An antibody Fv against a staphylococcal EIIA domain

The starting design was an antibody Fv that sat across the strands and loops of its target, the EIIA type-1 domain of the Staphylococcus aureus glucoside-specific PTS component EIICBA. All structures and binding effects here were computed, and none was measured.

Target: DQVFAGKMMGDGVGFIPEKGEIVAPFDGTVKTIFPTKHAIGLESESGVEVLIHIGIDTVKLNGEGFESLINVDEKVTQGQPLMKVNLAYLKAHAPSIVTPMIITN

Starting design: VH: QVQLVQSGAEVKKPGSSVKVSCKASGYNLTGDSISWVRQAPGQGLEWIGGIELFLDKVNYNAKFQGRVTITVDKSTTTAYMELSSLRSEDTAVYFCARAFDGGYFLTMDVWGQGTTVTVSS VL: DIQMTQSPSSLSASVGDRVTITCKASQSIIILLAWYQQKPGKAPKFLIYAADTLYSGVPDRFSGSGSGTDFTLTISSLQPEDFATYFCQQSLSIPPTFGQGTKLEIK

Modelled complex:
Amino acid sequence: DQVFAGKMMGDGVGFIPEKGEIVAPFDGTVKTIFPTKHAIGLESESGVEVLIHIGIDTVKLNGEGFESLINVDEKVTQGQPLMKVNLAYLKAHAPSIVTPMIITN
Amino acid sequence: QVQLVQSGAEVKKPGSSVKVSCKASGYNLTGDSISWVRQAPGQGLEWIGGIELFLDKVNYNAKFQGRVTITVDKSTTTAYMELSSLRSEDTAVYFCARAFDGGYFLTMDVWGQGTTVTVSS
Amino acid sequence: DIQMTQSPSSLSASVGDRVTITCKASQSIIILLAWYQQKPGKAPKFLIYAADTLYSGVPDRFSGSGSGTDFTLTISSLQPEDFATYFCQQSLSIPPTFGQGTKLEIK
């Protein structure tokens, strides 16, 4: 699996999505979905808050290539799909699909 | 055209506080992130902290924990950084900077002109 | 915190020279590295992000490369306006951290 699950402690991590889906790295709650859908905020059951930023320079895509599978305040389990991502579109219109996961608390 | 304009230079005594403002023009701050970075004379760049406005989340460099407060007044499109318990080693130019990739405040593309803060006894 | 170390600390070069500055991270930052240019008395200017992508308006004589821990900024044909101090910065984790800077002086 190209998504780093369970490695959310310490410094931030990054991954390269290969399946066109961003999945939950842990059990928790969806805290925010950016209007452009390029980023999702989650909170784990232990209270760790994470921002998943899908690709680089992807805010400029203005939602194109992203389809949310979840809603704000929804409970999620590790491995649950959160966002469908058109990887071909992102590769063509963004400098990278590398997806940082940043601890925000 | 995006521009960040900072408040003017300050001379402060040790133990006091300084509050530097950073006014955005040419766009609304409600979707942006703002970072604060300082540079002591002849030295490199040091990130102080930042606020991600959509998340309403503030992060601070642990080095400044307990002495720094970052806020935004959305009605005036102005960010603020307040540093308390000032010491002579806090003498520096303080910059505000906008996040590059919307909500990704770790990379900074538009910078304010800088505010010189001098702490002397 | 991720430490960023630049080499060299300073260098002198002539107009037209090819200049290379390196930046090393204390742990992998994948490609999440930015470069900034700073002239005396001015704020830094954003040059490169994602290791090799030029920011809008940056002349194509600037280029970046690298991944993991080792990164390079290259100026292919130095111009008089390129006299400045250059900083790398990792953008993977909080706190973002900068290299100590490389001062480029024109001979």

Numbering is sequential along each chain. Binder residues carry VH or VL, and the rest belong to the target. VH Asp101 hydrogen-bonded to His53 and the backbone of Asp57, Thr58 and Val59. VH Phe54 and VH Leu55 covered Phe34, VH Lys57 formed a salt bridge with Glu49, and nonpolar VL side chains lay over Val98, Pro100 and Ile102.

The first mutant changed VH Gly102 to Pro in CDR-H3, and predicted affinity was neither gained nor lost. Proline kept the backbone hydrogen bond to His38 and added packing against Val59. Neighbouring VH Asp101 lost some hydrogen bonding, perhaps cancelling the benefit. The starting design remained the incumbent.

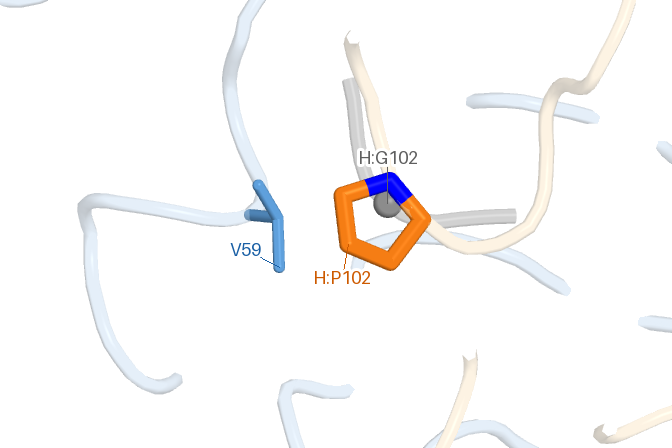
VH Gly102 to Pro beside Val59, with the old residue gray, the new orange and the target's residues blue. Here and below, any dashes link polar atoms that lie close in one sampled model; the description keeps to bonds found in a majority of the models.

With VL Ile31 to Leu, in CDR-L1, the modelled interface was likely worse than the incumbent's. Leucine reached Ser96 as well as Val98, but VH Leu55 left Phe34 and VH Asn59 lost its bond to the Thr104 backbone. Those distant losses may have outweighed the local gain, and isoleucine stayed.

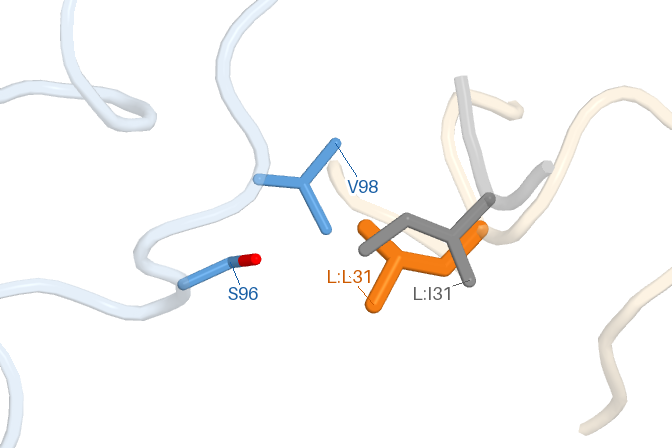
VL Ile31 to Leu, with Ser96 and Val98.

The next mutant combined VH Asp101 to Glu, VH Gly102 to Pro, VH Phe105 to Pro and VL Ile94 to Tyr. In predicted binding it was an improvement, and it became the incumbent. The longer glutamate still bonded to His53 and the backbone from Asp57 to Val59, and joined VH Pro102 against Val59. VH Pro105 grazed Leu51 and Ile102, where phenylalanine had made no steady contact, while tyrosine kept the CDR-L3 contact with Ile102. The prolines may have stiffened CDR-H3, but no single mutation could take the credit.

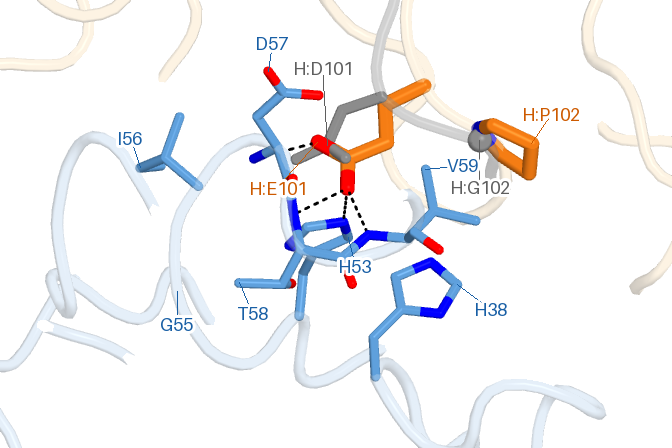
VH Asp101 to Glu and VH Gly102 to Pro, with His38, His53, Asp57 and Val59.

Changing VL Ile30 to Thr gave a mutant that seemed, in the model, to bind about as strongly as the incumbent. The smaller, more polar CDR-L1 side chain kept Gly14 and released Val98, suggesting that the latter contact was dispensable here. It was not adopted.

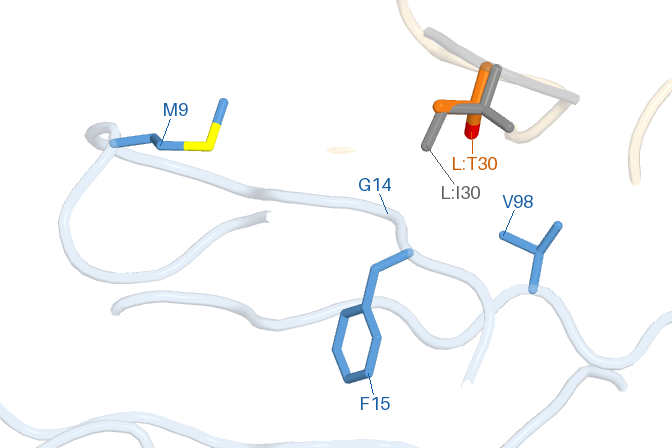
VL Ile30 to Thr, with Met9, Gly14, Phe15 and Val98.

As a result of VH Phe54 to Trp, VL Ser28 to Val, VL Ile30 to Tyr and VL Tyr94 to Val, much predicted affinity was lost. The original residues had touched sites from Phe34 to Gly14 and Ile102. Larger rings might have crowded the interface, but this discarded mutant could not be placed reliably, so the cause remained unknown.

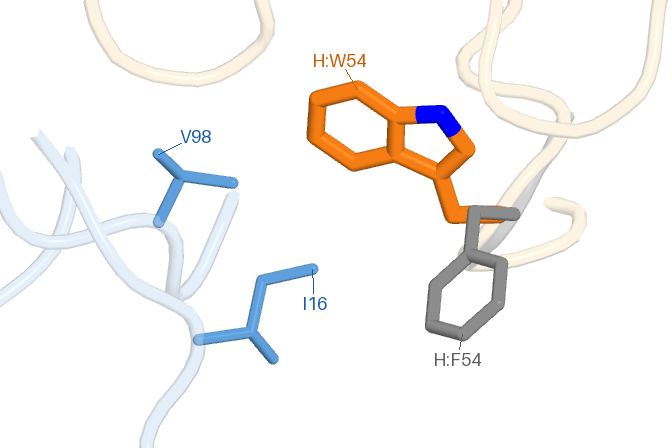
VH Phe54 to Trp, with Ile16 and Val98 and the incumbent overlaid on the mutant's pose.

For VH Glu101 to Ser alone, the computed interface was likely far worse than the incumbent's. Glutamate had tied His53 to the backbone at the start of a short helix, a natural site for a carboxylate. Serine was probably too short to bridge them, although no trustworthy pose emerged to confirm that. Glutamate stayed.

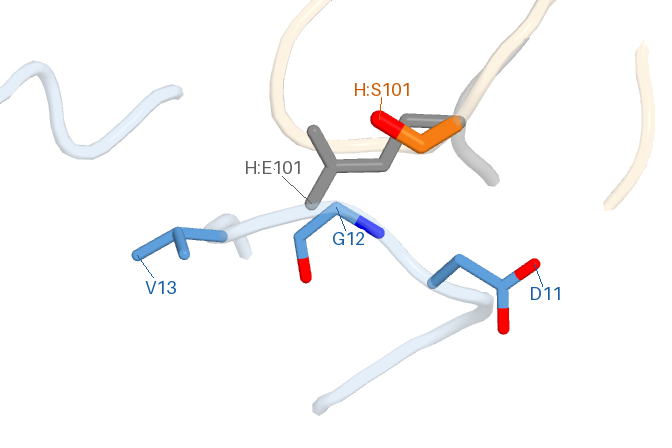
VH Glu101 to Ser, with Asp11, Gly12 and Val13 and the incumbent overlaid on the mutant's pose.

In terms of predicted binding, VH Tyr104 to Met was a slight improvement, and it was carried forward. The CDR-H3 tyrosine had rested on His53, Pro100 and Ile102, whereas methionine kept only His53. Meanwhile VL gained packing on Val13, Ile56 and Thr104, so a slimmer, flexible side chain may have let that domain settle closer.

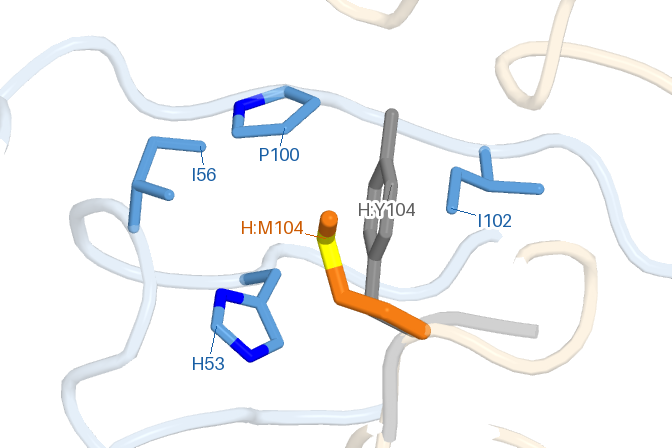
VH Tyr104 to Met, with His53, Ile56, Pro100 and Ile102.

Then came VH Phe54 to Tyr, VH Glu101 to Leu, VH Gly103 to Asn and VL Tyr94 to Asn. This mutant was predicted to bind about as strongly as the incumbent, which stayed. The pose shifted, and VH Tyr54 traded Pro35 for Leu51. Leucine gave up the carboxylate's bonds and leaned on Phe34, while VH Asn103 bonded to Asp57 where glycine had made only faint contacts nearby. VL Asn94 exchanged packing for a bond to the Ile103 backbone. Together, these contacts may have compensated for the missing acid.

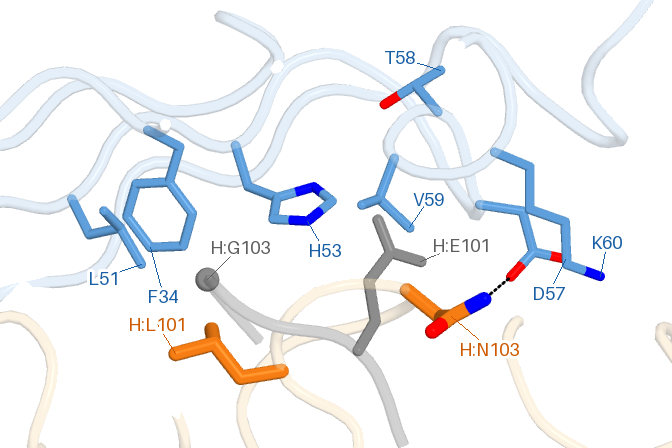
VH Glu101 to Leu and VH Gly103 to Asn, with Phe34, Leu51, His53 and Asp57 through Lys60.

With VH Phe54 to Met, VH Phe100 to His, VH Met104 to Tyr and VL Ile31 to Val, predicted affinity fell, and the set was dropped. Methionine preserved the contacts around Phe34, and tyrosine recovered Pro100 and Ile102. Histidine loosened contact with Asp57, as valine did with Val98. Undoing the earlier gain at VH position 104 may have contributed, but the effects could not be separated.

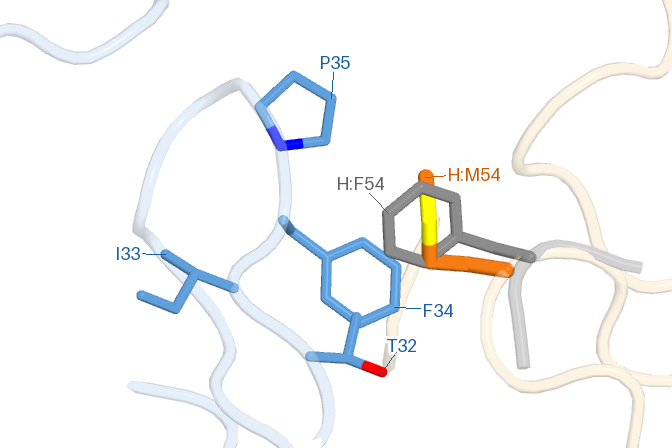
VH Phe54 to Met, with Thr32, Ile33, Phe34 and Pro35.

The modelled interface for VL Leu32 to Phe was likely equal to the incumbent's. The ring extended this CDR-L1 contact from Pro100 to Ile56 and Val98. That nonpolar patch apparently had room for extra bulk without rewarding it, and leucine was retained.

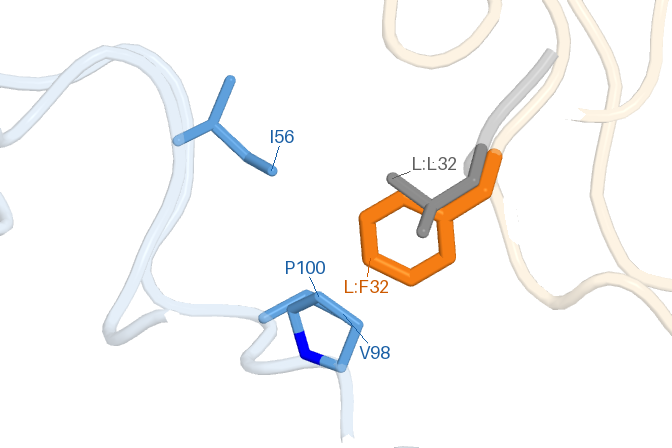
VL Leu32 to Phe, with Ile56, Val98 and Pro100.

For predicted binding, VH Asn59 to Tyr in CDR-H2 was a step backward and was set aside. In the incumbent, asparagine only brushed Thr104. Tyrosine packed against it and bonded to its backbone, but VL Tyr94 lost its own contact there. The rings may have competed for one spot.

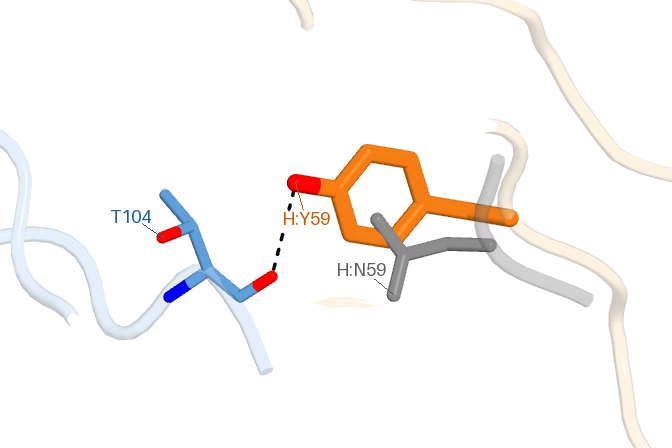
VH Asn59 to Tyr, with Thr104.

The VH Phe100 to Asn mutant seemed, by computation, to bind slightly more strongly, and it became the incumbent. Phenylalanine had pressed against Asp57, which asparagine scarcely reached. Removing a nonpolar CDR-H3 ring from beside a charge may have helped, though no new contact explained the gain.

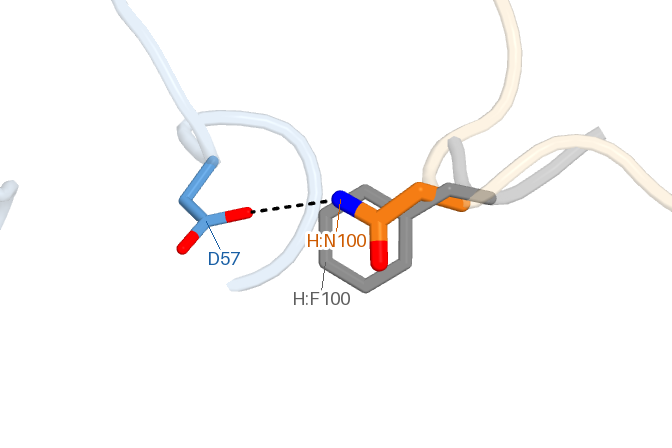
VH Phe100 to Asn, with Asp57.

VL Leu92 to Ser left predicted affinity essentially unchanged and was not kept. This CDR-L3 leucine had only skimmed Gly12, Val13, Pro100 and Ile102, and serine still skimmed Gly12 and Ile102, so there was probably little to lose.

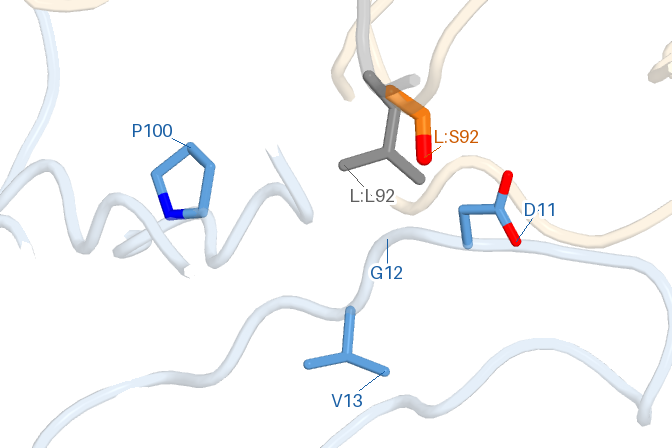
VL Leu92 to Ser, with Asp11, Gly12, Val13 and Pro100.

With VH Glu101 to Asp, the computed interface was likely on a par with the incumbent's, so glutamate remained. Aspartate bonded to His38 and His53 but lacked the backbone bonds from Asp57 to Val59, and VH Pro102 lost His38 and Val59. Either acid apparently served, through different partners.

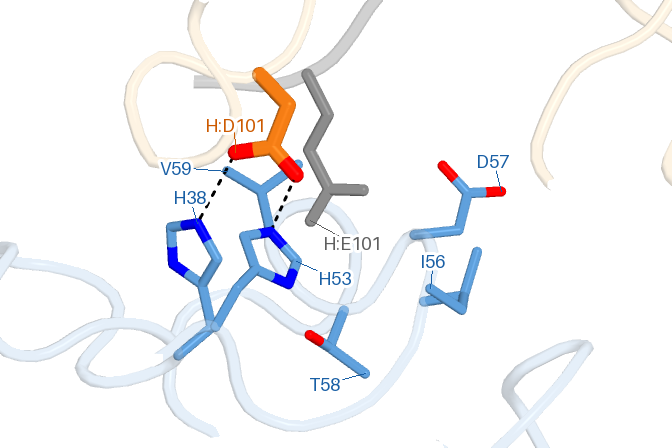
VH Glu101 to Asp, with His38, His53 and Ile56 through Val59.

The best design overall therefore carried VH Asn100, VH Glu101, VH Pro102, VH Met104, VH Pro105 and VL Tyr94. It was predicted to bind far better than the start, with moderate confidence in its interface.

Final design: VH: QVQLVQSGAEVKKPGSSVKVSCKASGYNLTGDSISWVRQAPGQGLEWIGGIELFLDKVNYNAKFQGRVTITVDKSTTTAYMELSSLRSEDTAVYFCARANEPGMPLTMDVWGQGTTVTVSS VL: DIQMTQSPSSLSASVGDRVTITCKASQSIIILLAWYQQKPGKAPKFLIYAADTLYSGVPDRFSGSGSGTDFTLTISSLQPEDFATYFCQQSLSYPPTFGQGTKLEIK

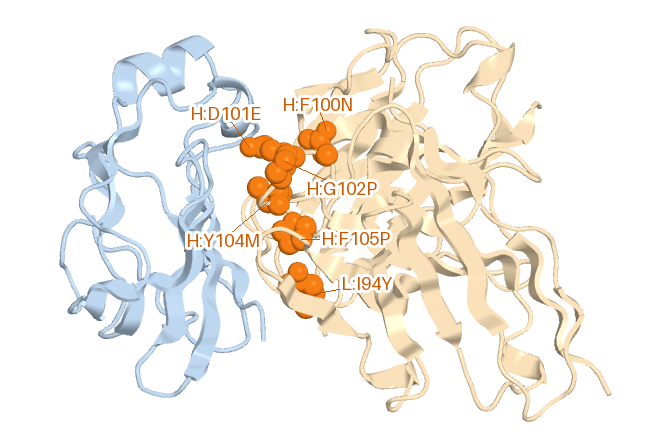
The final complex, with the target pale blue, the binder pale orange and the changed side chains as orange spheres.

So what did this target want? The predictions favored an acid at VH position 101, facing His53. Around it they favored the CDR-H3 prolines and VL Tyr94 as part of a package, with slight preferences for methionine at VH position 104 and asparagine at VH position 100 over aromatic rings. The best model also retained nonpolar VH Phe54 and VH Leu55 over Phe34, positively charged VH Lys57 against Glu49, and VL Ile31 and VL Leu32 on Val98 and Pro100, although not all were tested individually.

VL positions 30, 32 and 92 tolerated the single substitutions tried. The predictions argued against leucine at VL position 31, tyrosine at VH position 59 and, above all, giving up the acid at VH position 101 without other contacts to replace it.